# Designing a minibinder against a transport-associated OB domain

A phenylalanine near the start of the target chain sits on a strand, in a site that mixes hydrophobic side chains with charged ones. The target is a transport-associated OB type 2 domain-containing protein, and the binder is a helical design of 94 residues.

Target sequence: MFLPGERRGDELRTLLGAGTARAGDSGDGPVDVLLRPDDVTLAADGDTNAAVEWSRYEGGTRLYAARLDDGPLLKVRTNHETHLAPGERVSARITAGHPLAAFPRESA

Starting binder: DDVKDVNEEEIKDLSKVLRKVKKTVDDMSGGDDFDNEEKAQLLSMLKKLQDSVDRIKDSDGPDDEKQQALQELDEQLEKLMDMLANASYDDQEK

Here is the predicted structure of the unmutated complex.
Amino acid sequence: MFLPGERRGDELRTLLGAGTARAGDSGDGPVDVLLRPDDVTLAADGDTNAAVEWSRYEGGTRLYAARLDDGPLLKVRTNHETHLAPGERVSARITAGHPLAAFPRESA
Amino acid sequence: DDVKDVNEEEIKDLSKVLRKVKKTVDDMSGGDDFDNEEKAQLLSMLKKLQDSVDRIKDSDGPDDEKQQALQELDEQLEKLMDMLANASYDDQEK
């Protein structure tokens, strides 16, 4: 999934917080950050920024679709014991422990 | 009832994501970091996913069968996204 963000040096600033950009020659400016379902965490507390739309079981994990208030639909993988209902308010945060791929949003 | 609404929203969201992936892959071909065969593989898989979304969208099948098909398509999309991320990473090694 792609999340709007801004690259500032090695930092990616997004609605889900800050991430680390992969090394490369791309300059600063608006980017689309590539996030995988394992790069984001949902919590049912804190400063909520999204709502759960649906979920499905995926054989040992559960995939949640959570819509950001000011952004796109996120797909987030959790363990199968997590239960969040449709309509539930959640806090979505980038929790990846690795540099993220980011692509220039403008065709430069 | 609710399954039909979820399927319709997922089809719409998947179509948006696939268009974004295509633009991203097309833009990558402008750099020296990305080989044309790798791009062709990504575009081929992308086209298959786009055709699958259209087939599901136009199908008159039961909503639960559409939901299962969308789940399988979503799994393939995750593989495509992994390939895209890895292609960008491998092409940037120096």
């Amino acid at each position: 999934m792609f999340l709007p963000g801004e690259r500032r040096g090695d930092e990616l600033r997004t609605l889900l917080g800050a991430g680390t950009a992969r090394a490369g020659d791309s300059g600063d400016g608006p980017v689309d950050v590539l996030l995988r379902p394992d790069d984001v965490t949902l919590a049912a507390d804190g400063d909520t920024n999204a709502a759960v739309e649906w979920s499905r079981y995926e054989g040992g994990t559960r995939l949640y679709a959570a819509r950001l208030d000011d952004g796109p639909l996120l797909k987030v993988r959790t363990n199968h014991e997590t239960h969040l209902a449709p309509g539930e308010r959640v806090s979505a945060r980038i929790t990846a422990g690795h540099p993220l791929a980011a692509f220039p949003r403008e065709s430069a | 009832d609710d399954v039909k609404d979820v399927n319709e929203e997922e089809i719409k969201d998947l179509s948006k994501v696939l268009r974004k992936v295509k633009k991203t892959v097309d833009d990558m071909s402008g750099g020296d970091d990305f080989d044309n065969e790798e791009k062709a593989q990504l575009l081929s898989m992308l086209k298959k996913l786009q055709d699958s979304v259209d087939r599901i969208k136009d199908s008159d099948g039961p909503d639960d069968e559409k939901q299962q098909a969308l789940q399988e398509l979503d799994e393939q999309l995750e593989k495509l996204m992994d390939m895209l991320a890895n292609a960008s990473y491998d092409d940037q090694e120096k």

All structures and binding changes described here are a computer model's predictions, not laboratory observations. Each candidate makes substitutions in the parent sequence, the best binder so far. Residues belong to the binder unless marked as the target's.

## K to E at position 23, L to P at position 84

K23 in helix 1 has no steady partner, while L84 in helix 3 rests on target L34 and F103. What do glutamate and proline do here?

Result: The pair is predicted to be very harmful and is dropped. No reliable binding arrangement emerges, plausibly because proline disrupts helix 3, though neither substitution is tested alone.

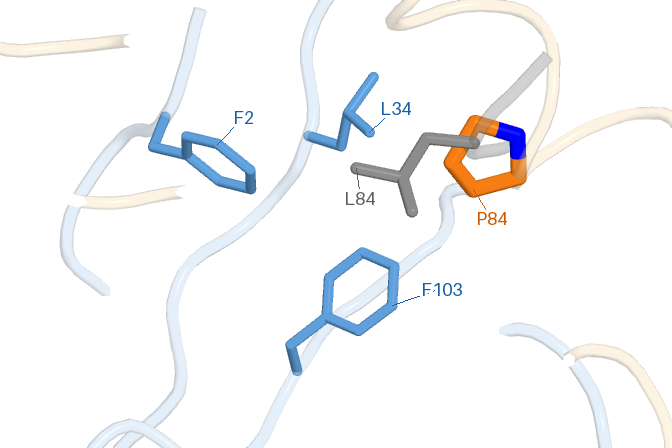
L to P at position 84, overlaid on the parent's pose near target F2, L34 and F103, with the old side chain gray, the new orange and target residues blue. Only one of the repeated predictions is pictured each time, with dashes for its possible hydrogen bonds; the text counts only contacts that most of the models share.

## E to N at position 78, D to E at position 82, S to A at position 88

In helix 3, E78 meets target P37 and R77, D82 pairs with target R36, and S88 touches target F103. What if all three change?

Result: This is predicted to be harmless, and the parent sequence stays. N78 loses the salt bridge to target R77, while E82 and A88 keep their partners, which may cushion the change.

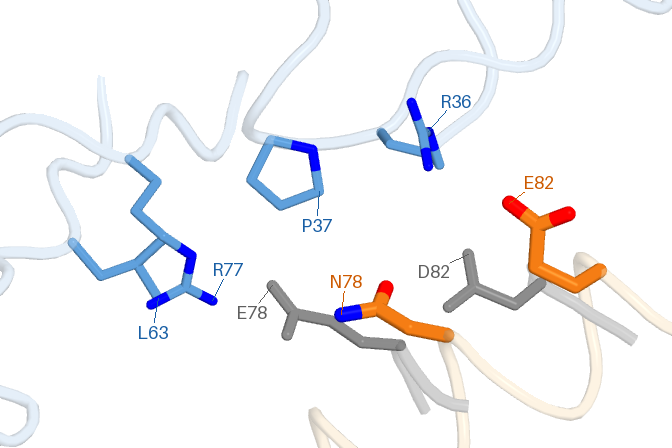
E to N at position 78 and D to E at position 82, with target R36, P37, L63 and R77.

## V to Q at position 17, T to I at position 24

In helix 1, V17 has no lasting contact and T24 lies against target F103. How do glutamine and isoleucine compare?

Result: Predicted to be helpful, this candidate becomes the parent sequence. Q17 reaches target M1 and F2, and I24 spans target F2 and F103. Fuller coverage of that hydrophobic patch may outweigh contacts lost earlier in the helix.

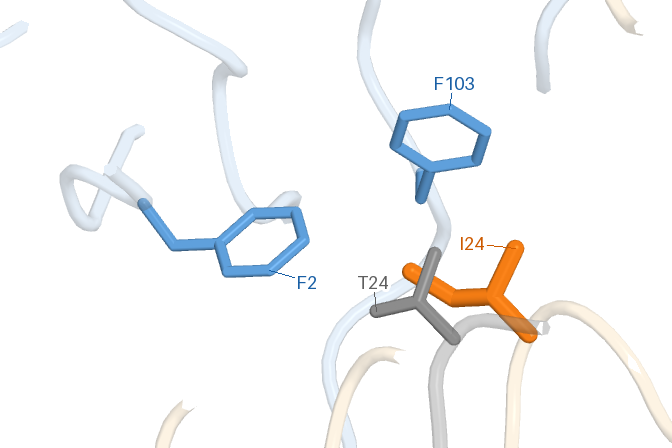
T to I at position 24, with target F2 and F103.

## V to L at position 21, N to D at position 86

V21 in helix 1 touches target F2, and N86 in helix 3 grazes target R36. What follows from leucine and aspartate?

Result: Together they are predicted to be harmful and are discarded. L21 still meets target F2, but Q17 no longer does, and D86 has no steady partner. The larger leucine may crowd its neighbor.

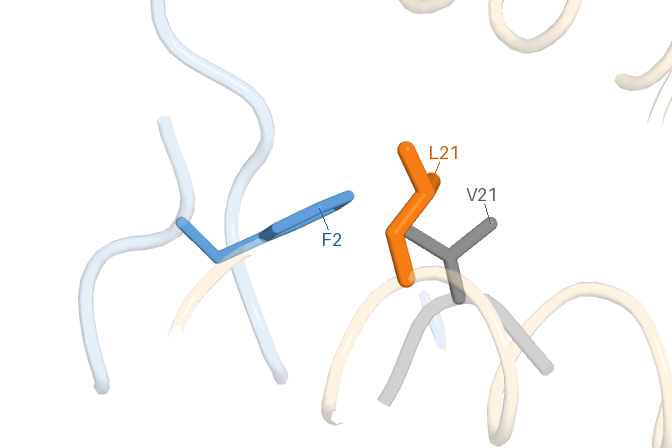
V to L at position 21, with target F2.

## Q to L at position 17, D to E at position 74, E to V at position 78

Q17 touches target M1 and F2. In helix 3, D74 forms salt bridges with target R56 and K75, and E78 with target R77. How do their replacements fare?

Result: The set is predicted to be harmful and is not kept. L17 touches target F2, E74 bridges only to target K75, and V78 just brushes target P37. Losing two salt bridges from helix 3 may contribute.

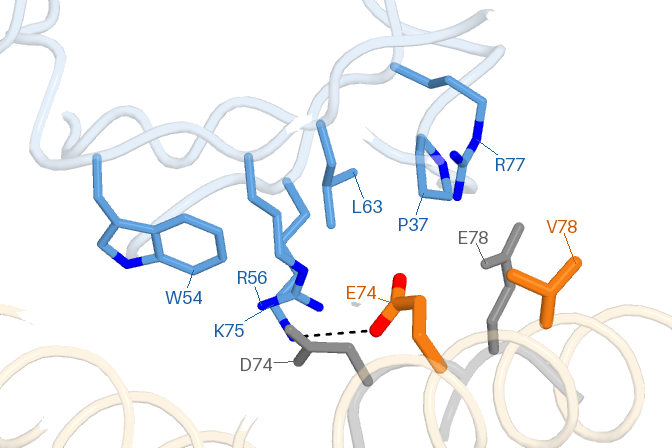
D to E at position 74 and E to V at position 78, near target P37, R56, K75 and R77.

## K to R at position 23

K23 hardly reaches target E106. What does arginine change?

Result: Arginine is predicted to be harmless, and lysine stays. R23 pairs with target D32, hydrogen-bonds to the target P104 backbone and touches target E106, while Q17 loses target F2. The added contacts bring no clear gain.

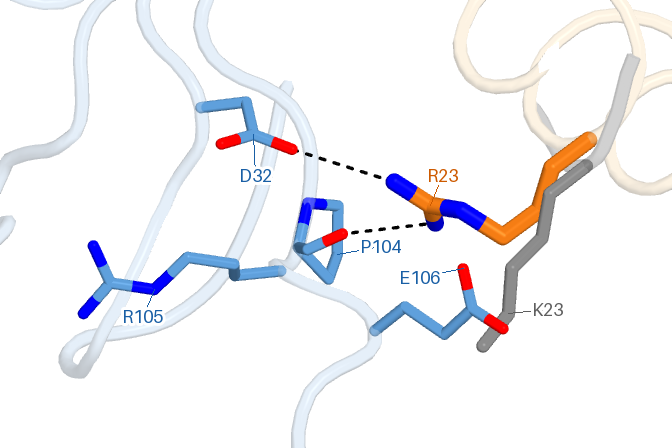
K to R at position 23, with target D32, P104, R105 and E106.

## D to F at position 13, K to I at position 20, S to T at position 88

In helix 1, D13 pairs with target R67, and K20 touches target F2 while pairing with target D32. S88 meets target F103. What if both charges go and serine becomes threonine?

Result: The combination is predicted to be helpful and is carried forward. F13 lies across target M1, L73 and K75, I20 stays against target F2 and D32, and T88 adds a hydrogen bond to target R22. Q17 now bonds to the target F2 backbone. Burying more nonpolar surface may repay the lost salt bridges, but no single substitution can be credited.

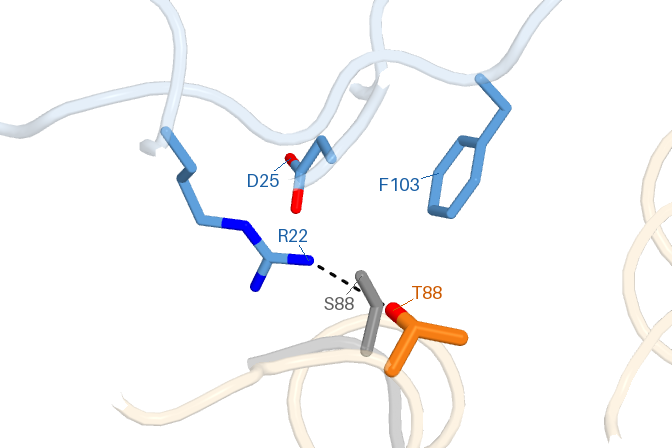
S to T at position 88, with target R22, D25 and F103.

## Q to D at position 71

Q71 in helix 3 leans on target R56. Does a negative charge matter here?

Result: The charge is predicted to be harmless, leaving the parent sequence unchanged. D71 gains a salt bridge to target R56, perhaps worth little because D74 already supplies one.

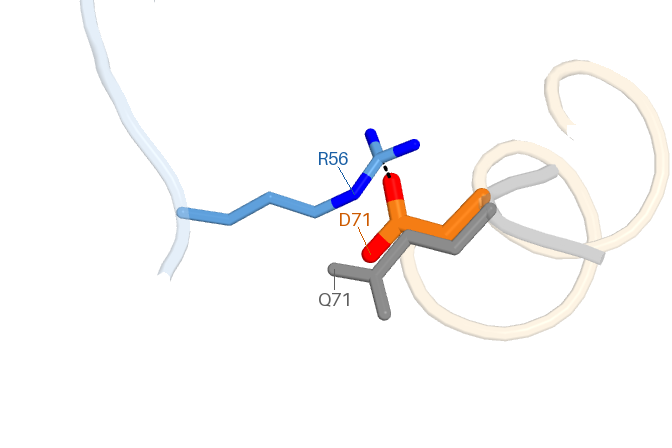
Q to D at position 71, with target R56.

## F to L at position 13, I to K at position 20, D to N at position 74

F13 covers target M1, L73 and K75, I20 meets target F2 and D32, and D74 pairs with target R56 and K75. What comes of replacing them?

Result: This candidate is predicted to be harmful and is set aside. K20 regains its bridge to target D32, but L13 and N74 contact only target K75. Reduced packing and the lost negative charge could both matter.

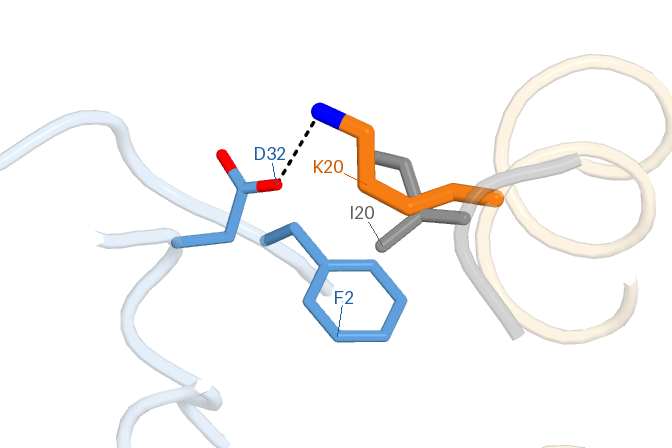
I to K at position 20, with target F2 and D32.

## E to Q at position 9

E9 in helix 1 pairs with target R67 but sits near the negative target E53. How does a neutral amide fare?

Result: Glutamine is predicted to be harmless and is not adopted. Q9 hydrogen-bonds to target E53, so relief from repulsion may offset the lost bridge.

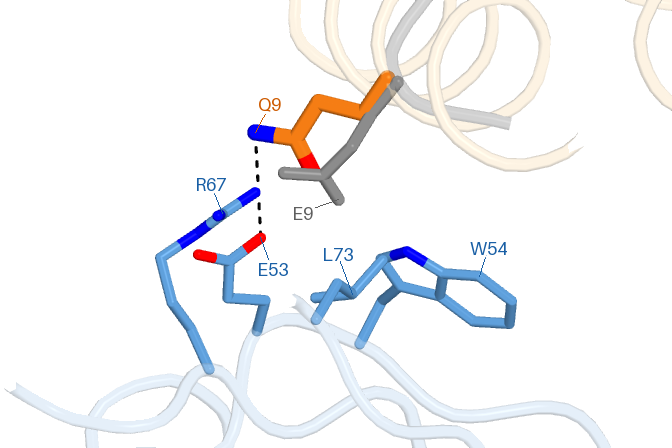
E to Q at position 9, with target E53, W54, R67 and L73.

## E to L at position 9

What if leucine instead replaces E9 beside target E53 and R67?

Result: This too is predicted to be harmless, and E9 remains. L9 rests against target E53. Again, removing an attraction and a repulsion together may even out.

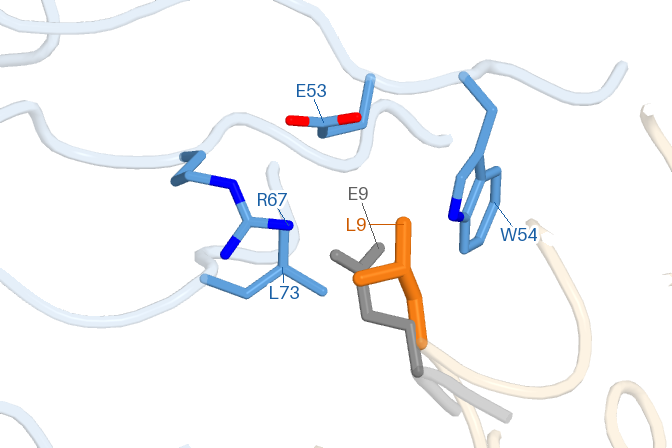
E to L at position 9, with target E53, W54, R67 and L73.

## Q to A at position 71

What happens when Q71, which lies against target R56, shrinks to alanine?

Result: Shortening it is predicted to be harmless, and the parent sequence stands. A71 still touches target R56, which gains a bridge to E10. This position appears tolerant.

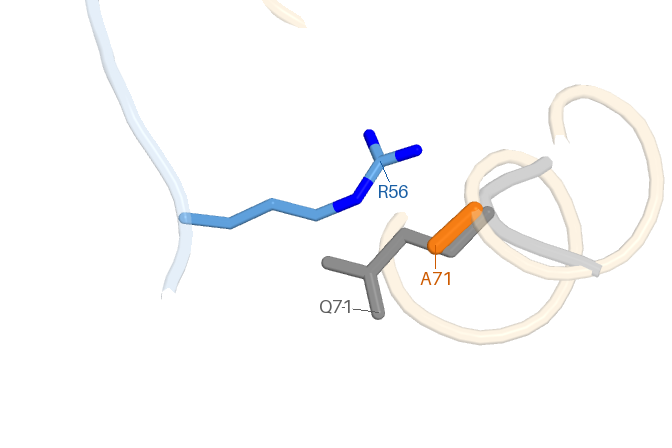
Q to A at position 71, with target R56.

## E to K at position 78

E78 touches target P37 and pairs with target R77. What does reversing its charge do?

Result: The reversal is predicted to be harmful, so E78 stays. K78 pairs with target E58 but puts a positive charge beside target R77, a likely source of repulsion.

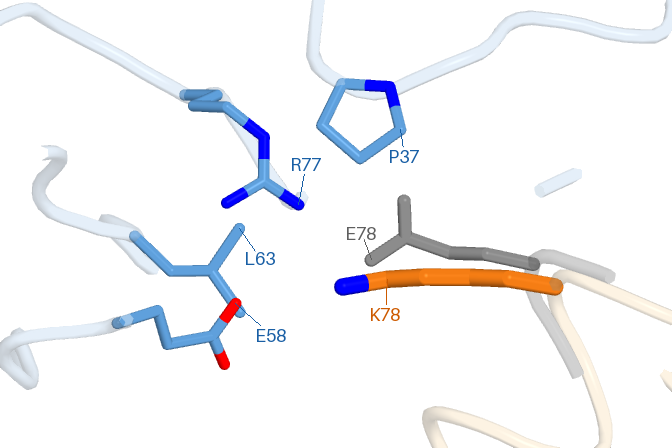
E to K at position 78, with target P37, E58, L63 and R77.

## Y to A at position 89

Y89, in the loop after helix 3, rests on target R22. What if its ring is removed?

Result: Removal is predicted to be helpful, and A89 joins the parent sequence. It only skims target R22, so the contacts do not explain the gain.

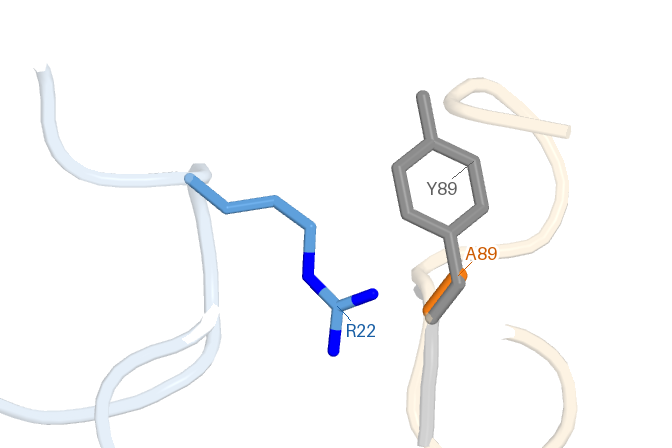
Y to A at position 89, with target R22.

## Q to E at position 67

Q67 in helix 3 makes no consistent target contact. Does glutamate alter anything?

Result: The substitution is predicted to be harmless and is not retained. E67 also lacks a partner, probably lying too far from the target to matter.

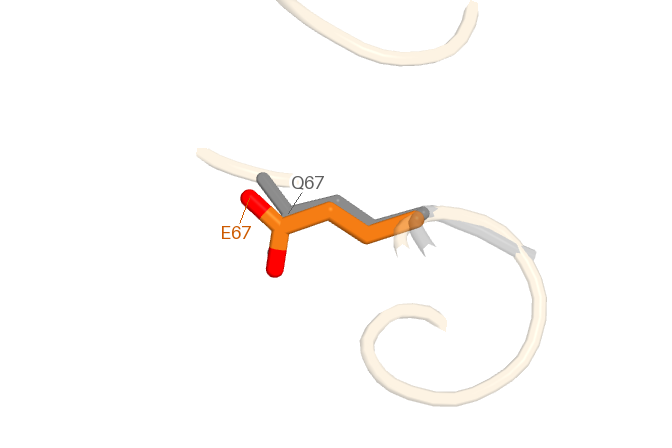
Q to E at position 67, with no target residue near enough to draw.

## I to L at position 24

I24 sits against target F2 and F103. How does its isomer compare?

Result: Leucine is predicted to be harmful, so isoleucine stays. L24 touches both rings, but I20 loses contact with target D32. Isoleucine's branching may fit this spot more closely.

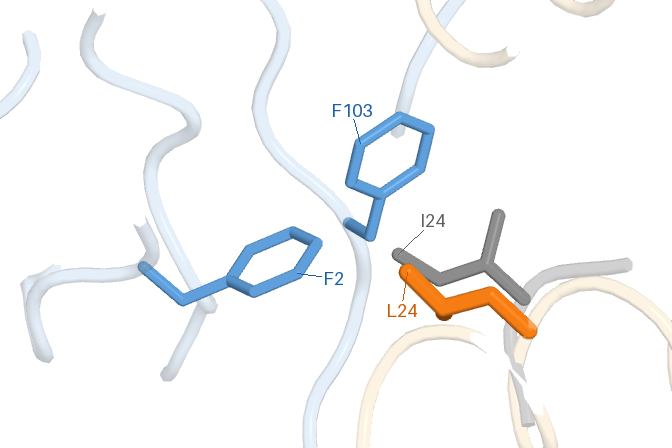
I to L at position 24, with target F2 and F103.

## V to A at position 21, E to M at position 78

V21 meets target F2, and E78 meets target P37 and R77. What do alanine and methionine bring?

Result: They are predicted to be harmful together and are dropped. A21 still touches target F2, while M78 lies on target P37 and L63 without a salt bridge. Thinner packing at 21 or the lost charge may be responsible.

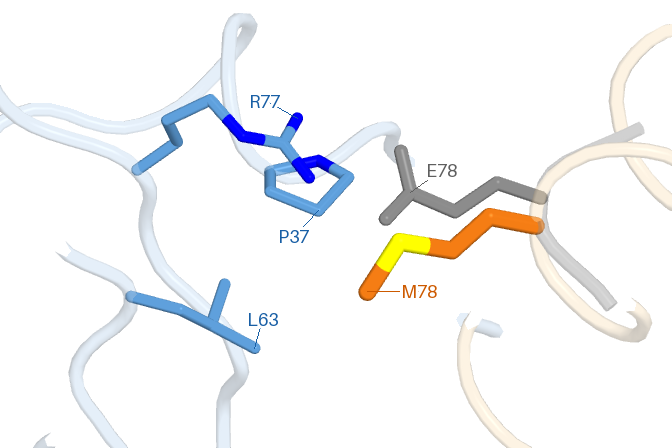
E to M at position 78, with target P37, L63 and R77.

## V to I at position 21, E to P at position 78

With V21 on target F2 and E78 paired with target R77, what about isoleucine and proline?

Result: Predicted to be harmful, this pair is also discarded. I21 keeps target F2, but P78 has no steady contact and may distort helix 3.

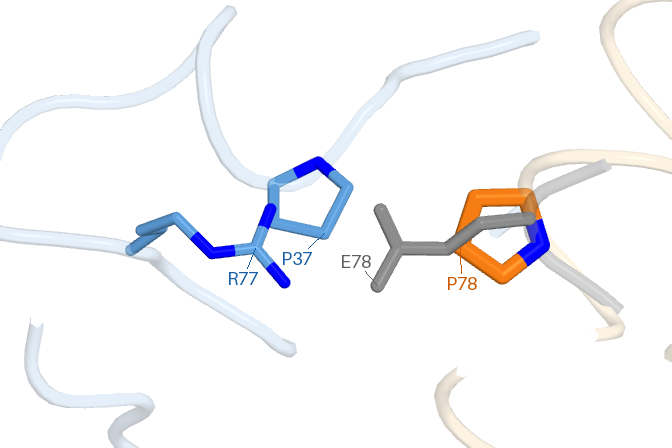
E to P at position 78, with target P37 and R77.

## What does this target want from a binder?

The best design is the candidate that introduces A89, and it also carries F13, Q17, I20, I24 and T88. It is predicted to be far better than the starting binder.

Final sequence: DDVKDVNEEEIKFLSKQLRIVKKIVDDMSGGDDFDNEEKAQLLSMLKKLQDSVDRIKDSDGPDDEKQQALQELDEQLEKLMDMLANATADDQEK

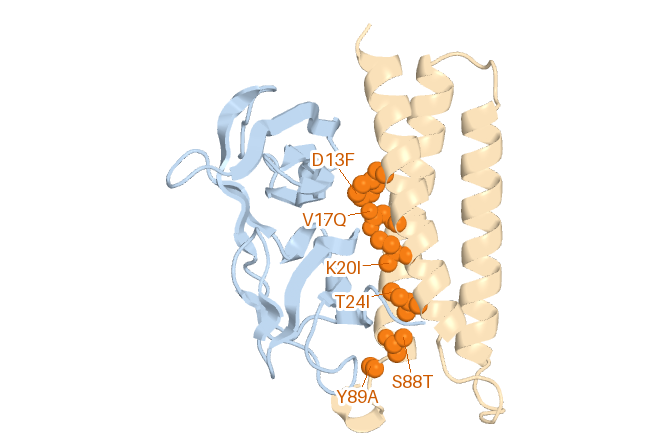
The final complex, with the target pale blue, the binder pale orange and side chains that differ from the start as orange spheres.

The predictions favor a largely hydrophobic face on helix 1: an aromatic residue at 13 over target M1, L73 and K75, and I20, V21 and I24 around target F2. Q17 adds a hydrogen bond to the target backbone. Most of these preferences come from grouped substitutions, though isoleucine over leucine at 24 is tested alone.

On helix 3, they favor keeping acidic residues at 74 and 78, facing target R56, K75 and R77, although one candidate tolerates N78. M81 covers target F2 and L34, T88 links target R22 and F103, and the following loop does better with a small residue at 89. Positions 9, 67 and 71 accept the substitutions tried, even though salt bridges come and go at 9 and 71.

The predictions argue against a positive charge at 78 and leucine at 24. With less certainty, because other substitutions accompany them, they also disfavor proline in helix 3 and replacing V21 or D74.